The starting design is a 68-residue minibinder that lays two helices, and the loop between them, against a largely helical surface of its target, a transglycosylase SLT domain-containing protein from Pseudomonadota. All structures and binding effects described here are computed, and none has been measured.

Target sequence: MDCHSRTIGKYATAERRIPVTHDEIKKLVKDNNQSKDFSDEFVICLIWKESGFDPDVANSGSTATGLMQMTKGAVAMVNQCTPAGVHFEHSEMTDAVKNIQCGTLYLDIAKNKLGGVDLSFGTGKGYSKSIVACETCLKSDAAHPMVALHKIHK

Starting binder sequence: MSEEVEEMRKEVMELFQKVSDKSDSPEGEQILKQFAKGLLEVLNPKNEEDMMKQMEKLKEELEERLKR

Folding the sequences together gives this model.
């Protein structure tokens, strides 16, 4: 997979307000990734796919909220599966730290108990394919993250 | 896992997501917690022989909730 693309212009930064930078997301994920099965790079790429690094993304008609687009159902599942004393409120999902902590716990639940990330977190078969491509590229060329992020099509 | 099981899993997960999106009240949130617990028990792969029967039952319960 080619991590160096000439099509990485200013589209990721020039067309919209930049809510959180890749460097800020990288630090947030490094400090807050609770997953035992998914890399920081996978999580960074998923956050880009779900919210474009915007911790305030919300949708009318859906409870999906924040960096990892956590729904009330996903939060409920995290609370049912995690040890006593781990508890999240859906209203906390605009907080980047809580969103990443809850969402990365949900990733492991999706993989290990719900039959996979594609149906449980995403929109179905193939959902994670572009995230894995992004992850692979990001691991091989961390100096040019927008090349990796460009692998994601929403 | 058979194609029938995979399709039923997809239908159940989609219905659960719709219930999640309509859980606006404290009552709705409590019902969502009950569905989340039931879903986690049903979709655990260690019980594959009963999975289809249990998923069909859960599917019916989710559909009934959405008719409110």
């Amino acid at each position: 997979m080619d991590c160096h693309s000439r099509t990485i212009g200013k589209y990721a930064t020039a067309e919209r307000r930049i809510p959180v930078t890749h460097d800020e997301i990288k630090k947030l994920v490094k400090d807050n990734n609770q997953s035992k099965d998914f890399s920081d790079e996978f999580v960074i790429c998923l956050i880009w796919k779900e919210s474009g690094f915007d911790p305030d993304v919300a949708n009318s008609g859906s409870t999906a909220t924040g960096l990892m687009q956590m729904t009330k159902g996903a939060v409920a599942m995290v609370n049912q599966c995690t040890p006593a004393g781990v508890h999240f409120e859906h209203s906390e999902m605009t907080d980047a730290v809580k969103n990443i902590q809850c969402g990365t716990l949900y990733l492991d639940i999706a993989k290990n108990k719900l039959g996979g990330v594609d149906l449980s977190f995403g929109t179905g078969k193939g959902y994670s394919k572009s995230i894995v491509a992004c992850e692979t590229c990001l691991k091989s060329d961390a100096a040019h993250p927008m090349v990796a992020l460009h692998k994601i099509h929403k | 896992m058979s194609e029938e099981v995979e399709e039923m899993r997809k239908e159940v997960m989609e219905l659960f997501q719709k219930v999640s999106d309509k859980s606006d009240s404290p009552e709705g949130e409590q019902i969502l917690k009950q569905f989340a617990k039931g879903l986690l028990e049903v979709l655990n792969p260690k019980n594959e022989e009963d999975m289809m029967k249990q998923m069909e039952k859960l599917k019916e319960e989710l559909e009934e909730r959405l008719k409110r």

On the binder's first helix, Arg9, Lys10 and Met13 rest against the target's Gly115, Leu119 and Ser120, respectively, and Phe16 covers the target's Gly73 and Met77. Binder Ser20 hydrogen-bonds to the backbone of that glycine, and binder Asp21 to the target's loop residues Ser62 and Thr63. Target Lys72 holds both the backbone of binder Ser23, in the connecting loop, and Glu29, on the second helix. That helix continues with Leu32, Ala36, Leu39, Leu40 and Leu43, a nonpolar stripe running from the target's Lys72 past Met77 to Leu114. Mutations always refer to the binder, and each mutant is made from the running best and compared with it.

Basically, S20A + K37F pushes predicted binding far downward. Alanine lacks the hydroxyl with which Ser20 reaches the target's Gly73 backbone, and phenylalanine replaces a second-helix lysine that only grazes target Gln80. The mutant cannot be placed reliably on the target, so neither mutation can be singled out.

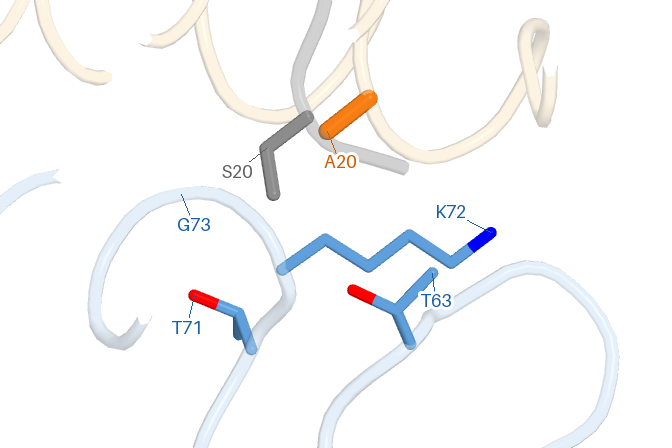
S20A overlaid on the earlier pose near target Thr63, Lys72 and Gly73, with the old side chain gray, the new one orange and target residues blue. Only one of the repeated predictions is pictured each time, with dashes for its possible hydrogen bonds; only those that persist from model to model count as bonds in the text.

In the event of F16S + D21N, affinity for the target will probably decrease sharply. No dependable complex emerges. Serine is too small to cover the target's Gly73 and Met77 as Phe16 does, while asparagine keeps the shape of Asp21 but drops its charge beside target Ser62 and Thr63.

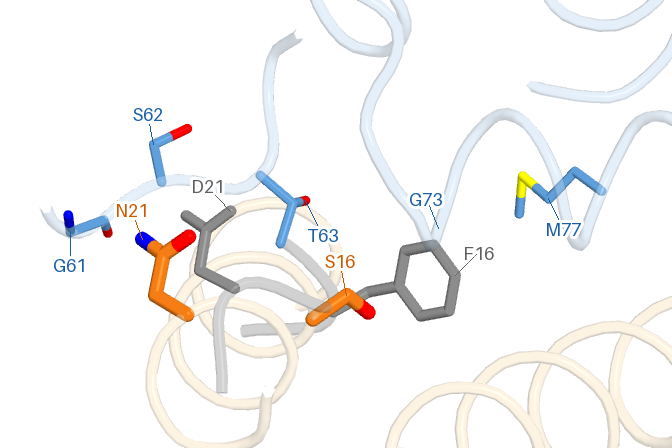
F16S and D21N overlaid on the earlier pose, with target Ser62, Thr63, Gly73 and Met77.

Per the calculations, Q17F + L43M appears to boost binding greatly. On the first helix, Gln17 hardly reaches target Thr71, whereas Phe17 lies against target Met77. Met43 keeps the leucine's contact with target Leu114. The backbone of binder Lys33 gains a hydrogen bond to target Gln80, and binder Asp21 loses its bond to Ser62. Extra nonpolar burial is a plausible explanation, though the mutations are not tested separately. Both carry forward in the new running best.

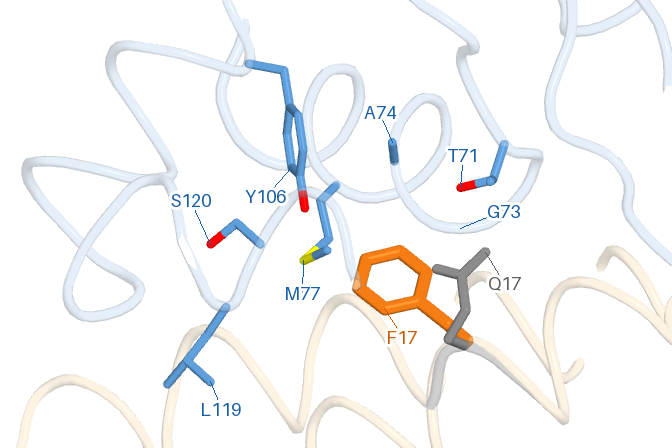
Q17F with target Thr71, Gly73, Ala74 and Met77.

Basically, M13W + D21S + E29Q sends expected binding steeply downward, leaving the pose uncertain. Tryptophan may crowd the place where Met13 meets target Ser120. The other mutations each remove a carboxylate, one hydrogen-bonded to target Thr63 and one salt-bridged to target Lys72.

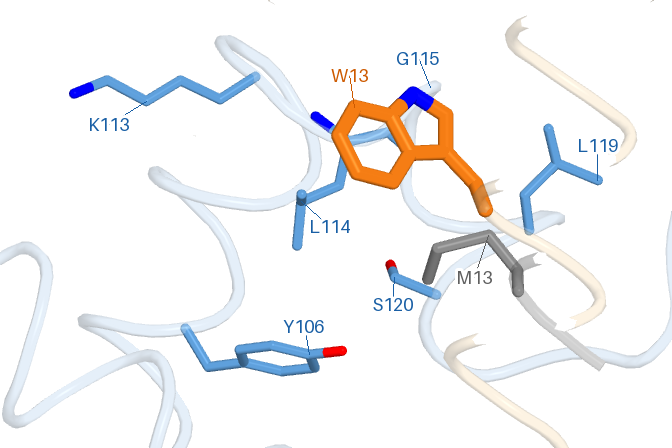
M13W with target Tyr106, Leu114, Leu119 and Ser120.

With K10R + F16N + L40M, affinity will probably fall a long way, and no trustworthy arrangement is found. Arginine preserves the charge beside target Leu119, and methionine keeps position 40 nonpolar near target Met77 and Cys81. Trading the Phe16 ring over Gly73 and Met77 for a small amide is the most drastic change, and so the natural suspect.

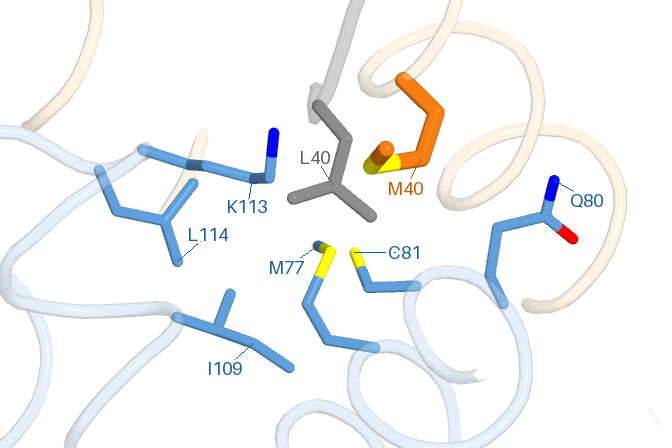
L40M with target Met77, Gln80, Cys81 and Lys113.

According to the modelling, F17Y + K37M + M43F appears to compromise binding severely. Tyr17 leaves target Met77 for Thr71 and Ser120, hydrogen-bonding to the target's Tyr106 and Ser120 backbone. Met37 and Phe43 keep their predecessors' partners, target Gln80 and Leu114. Binder Glu29 loses its salt bridge, and binder Arg9 loses a hydrogen bond to the Leu114 backbone. New hydrogen bonds do not guarantee a gain, perhaps because burying a polar group costs it its water.

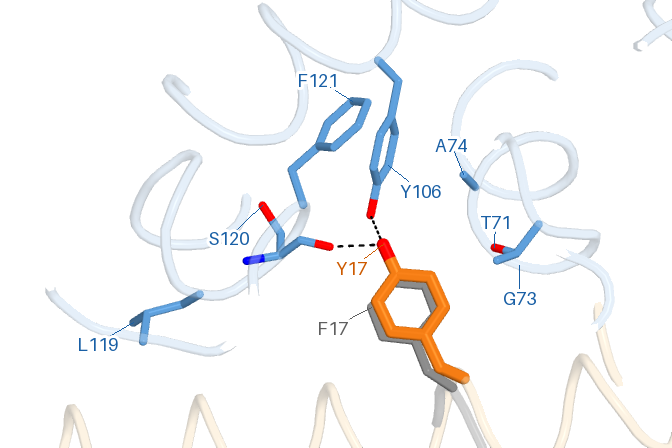
F17Y with target Thr71, Tyr106 and Ser120.

Basically, S20D + E29A + L40I moves predicted binding downward. Asp20 keeps the bond to target Gly73 and adds bonds to Thr63 and Thr71, but neighbouring binder Asp21 loosens its hold on that region. Ala29 cannot pair with target Lys72. Ile40, branched close to the backbone, retains target Met77 and Cys81 but gives up Gln80, Lys113 and Leu114. The losses seem to outweigh the additions.

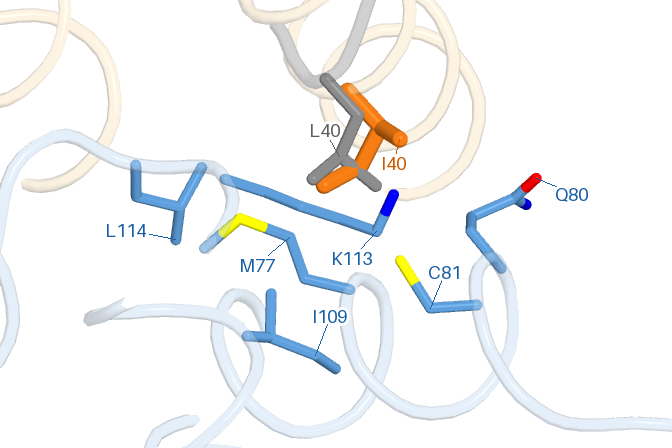
L40I with target Met77, Gln80, Cys81, Lys113 and Leu114.

Given F17S + D21L + K37Y, affinity is expected to drop heavily, and the binder finds no convincing placement. Serine removes the ring beside target Met77, leucine cannot reproduce the hydrogen bonds to target Thr63, and tyrosine adds bulk beside target Gln80. Any of these could contribute.

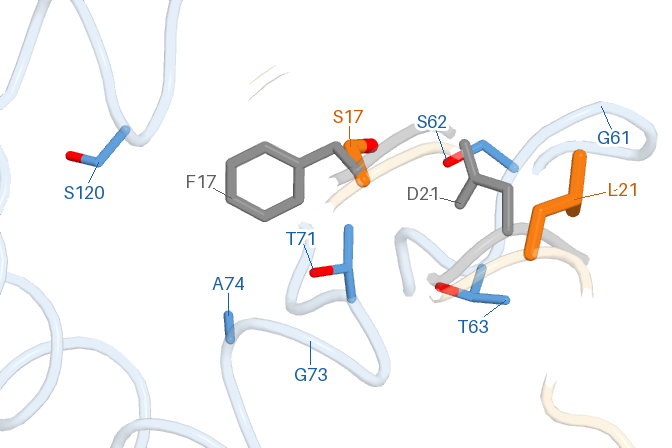
F17S and D21L with target Ser62, Thr63, Gly73 and Ala74.

Per the prediction, S20N + K37V appears to weaken binding drastically, with the complex left unresolved. Asparagine can hydrogen-bond but needs more room than serine against target Gly73. Valine shortens the side chain touching target Gln80 and suits a helix less well than lysine. Since the similarly sized Asp20 keeps a pose, crowding alone is an incomplete explanation.

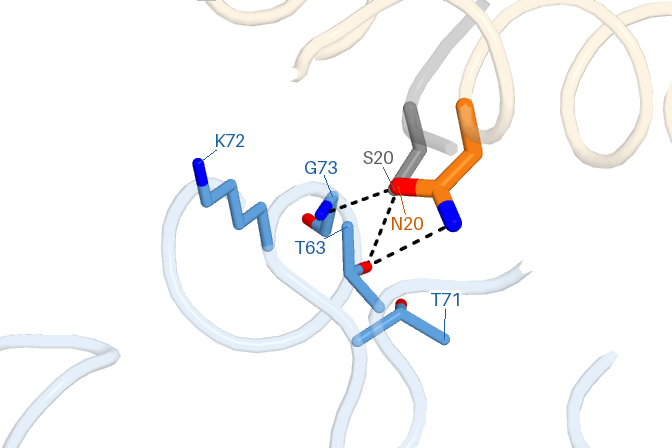
S20N with target Thr63, Thr71, Lys72 and Gly73.

Basically, R9Q + K10F pushes computed binding nowhere. Gln9 gives up the arginine's bond to the target's Leu114 backbone and merely brushes Leu119, while Phe10 lies against target Leu119 and Gly124. Binder Phe17 shifts from target Met77 to Gly73 and Ala74. This end of the first helix seems tolerant, or else gains and losses cancel. The running best is unchanged.

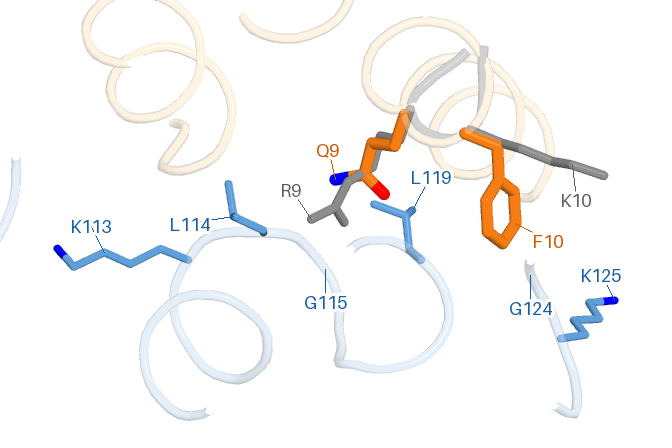
R9Q and K10F with target Leu114, Leu119 and Gly124.

In the event of D21R + E29D + M43E, affinity will probably plunge. No credible pose remains. Arginine reverses the charge facing target Thr63, aspartate shortens the reach toward target Lys72, and glutamate sets a charge against the nonpolar target Leu114.

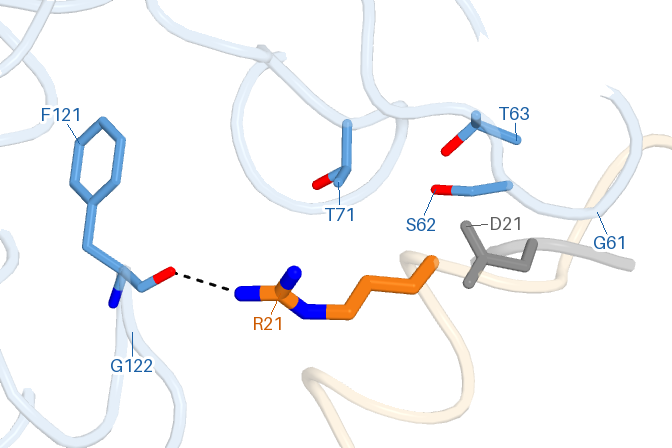
D21R with target Gly61, Ser62 and Thr63.

By the calculations, R9F + L40M appears to be neutral, and is not kept. Phe9 exchanges the arginine's hydrogen bond for contact with target Leu114, Gly115 and Leu119, and binder Glu6 gains a salt bridge to target Lys125. Met40 holds target Met77, Cys81 and Lys113 but releases Gln80 and Leu114. Methionine can thus be accommodated here, which strengthens the suspicion of F16N in the earlier mutant containing L40M.

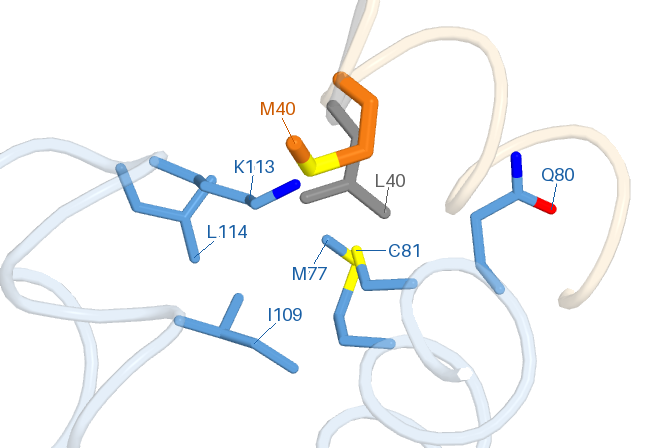
L40M with target Met77, Cys81, Lys113 and Leu114.

Basically, F17S + D24F + L40M drives predicted binding far downward. The binder shifts, and none of the new side chains stays in touch with the target. Loop residue Asp24 only skims target Lys72 to begin with, and Met40 is tolerated in another mutant, so losing the Phe17 ring is a likely cause. A bulky Phe24 could also disturb the loop.

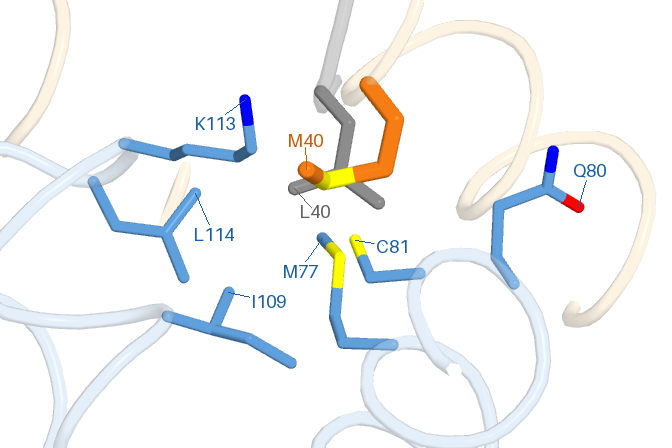
L40M with target Met77, Gln80, Cys81 and Leu114.

With S20G + A36K, affinity will probably decrease steeply, and the binder's position becomes doubtful. Glycine removes the side-chain bond to target Gly73. Lysine brings a long, charged chain to where little Ala36 fits against target Ala76 and Met77, a nonpolar patch with no obvious partner for the charge.

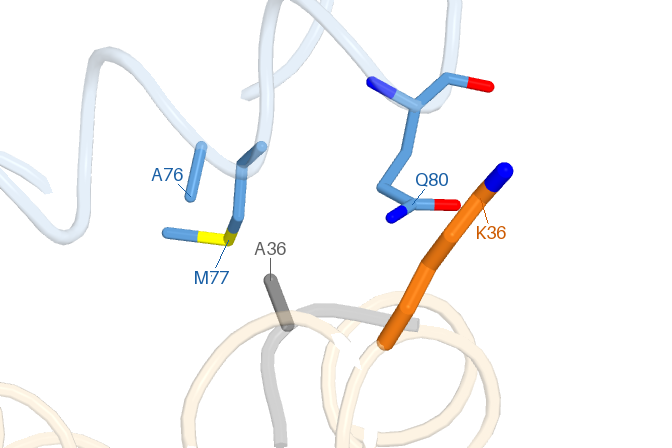
A36K overlaid on the earlier pose, with target Ala76, Met77 and Gln80.

Per the models, S20K + S23T appears to compromise binding badly, and no reliable pose results. Lys20 would have to fit against target Gly73, close to the like charge of target Lys72. Ser23 binds that lysine through its backbone, which threonine could also do unless its branching reshapes the loop.

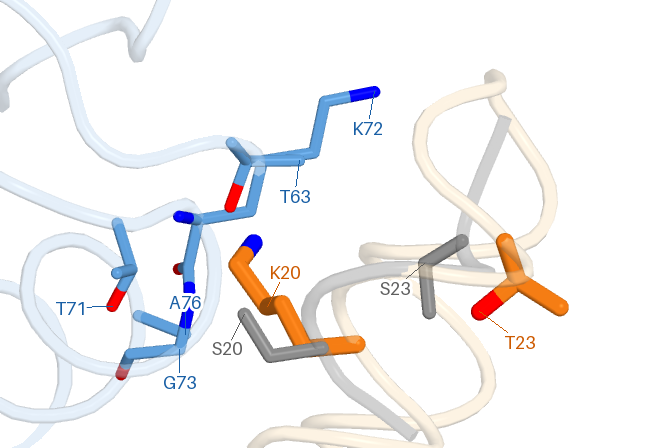
S20K and S23T overlaid on the earlier pose, with target Thr71, Lys72 and Gly73.

Basically, D21S + L40F pulls expected binding a long way down, without a settled complex. The carboxylate at target Thr63 is again missing. A rigid ring may also fit poorly among target Met77, Cys81, Lys113 and Leu114, where leucine and flexible methionine both find room.

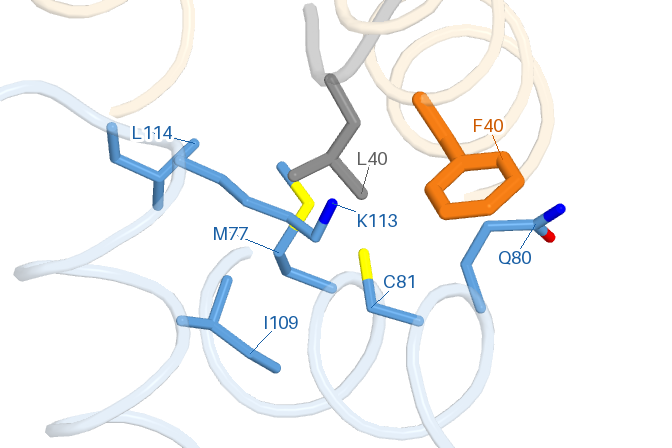
L40F with target Met77, Cys81, Lys113 and Leu114.

In the event of R9K + F17E, affinity is likely to decrease greatly. The binder relocates: Lys9 leaves target Leu114 to bond with the backbone of Trp48 and Lys49, and Glu17 ends up against target Lys129 and Ser130. As position 9 accepts quite different residues, the likelier problem is a charge at 17, where the ring meets nonpolar surface.

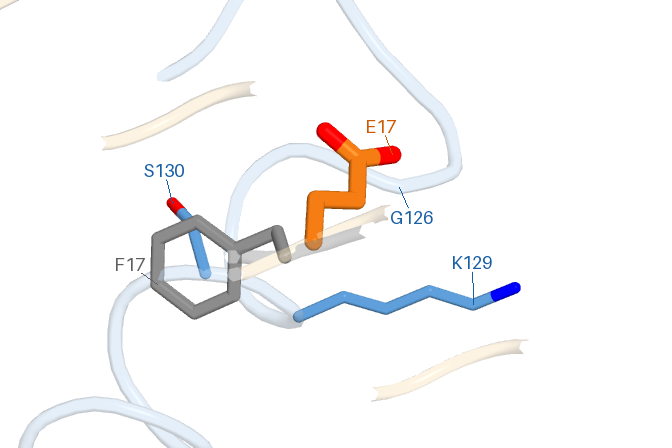
F17E with target Gly126, Lys129 and Ser130, the earlier binder overlaid on the mutant's pose.

Per the calculations, R9L + S20G + A36T appears to boost binding. Leu9 lightly touches target Leu114, Gly115 and Leu119, and Gly20 just reaches target Lys72 and Gly73. Thr36 keeps target Ala76 and Met77, perhaps filling that space better than alanine. Binder Phe17 moves onto target Gly73 and Ala74, and binder Asp21 gains contact with Thr63. The gain has no clear single source, and comes despite losing the Ser20 hydrogen bond and the Glu29 salt bridge. It also suggests that lysine is the main trouble in S20G + A36K. All three mutations join the running best.

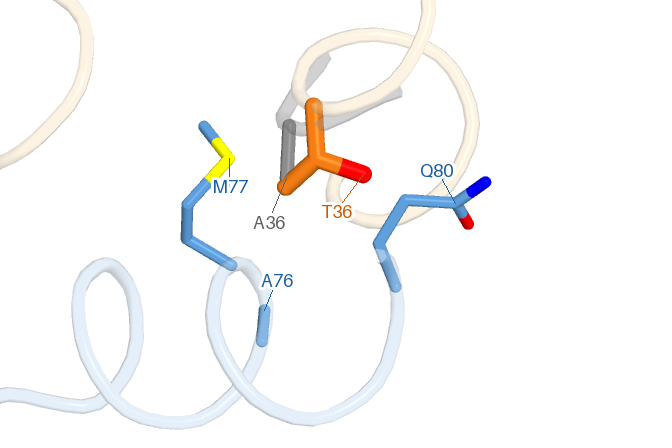
A36T with target Ala76, Met77 and Gln80.

Basically, L9Q + T36I pushes predicted binding downward. Gln9 keeps only a faint contact with target Leu119. The larger Ile36 reaches target Gln80 as well as Ala76 and Met77, but binder Ser23 and Leu32 lose target Lys72, and binder Lys37 loses Gln80. Extra bulk may lever the helix away, though Gln9 could share the responsibility. Neither mutation is kept.

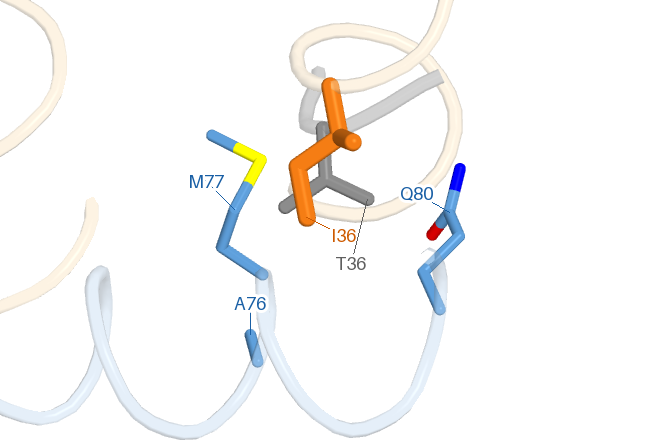
T36I with target Ala76, Met77 and Gln80.

The best design overall is therefore the start with R9L + Q17F + S20G + A36T + L43M. It is predicted to bind far better than the start, and its interface is modelled with confidence.

Final binder sequence: MSEEVEEMLKEVMELFFKVGDKSDSPEGEQILKQFTKGLLEVMNPKNEEDMMKQMEKLKEELEERLKR

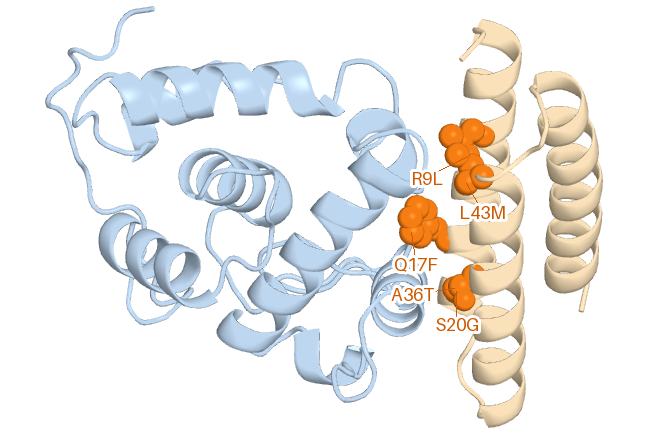
The whole final complex, with the target pale blue, the binder pale orange and side chains that differ from the start as orange spheres.

For this target, the predictions favor a nonpolar cover over the helix bearing Gly73, Ala74, Ala76 and Met77. The binder supplies it with Phe16 and Phe17 on one helix and Leu32, Leu39 and Leu40 on the other. Position 36 does best with something compact, such as threonine or alanine. Position 40 takes leucine or methionine, and Met43 and Met13 extend the cover to target Leu114 and Ser120.

At the polar edge, the predictions favor binder Asp21 against target Thr63, since every mutant replacing it loses a dependable pose, along with the Ser23 backbone bond to target Lys72. Binder position 20 does best as glycine or serine, and Lys37 is worth keeping beside target Gln80. Positions 9 and 10 look permissive, and the Glu29 salt bridge appears dispensable.

The changes to avoid are small or polar replacements for the rings at 16 and 17, charges at 17, 36 or 43, and added bulk at 13, 20, 36 or 40. Each comes from mutants carrying several mutations, so these remain inferences about what the predictions favor.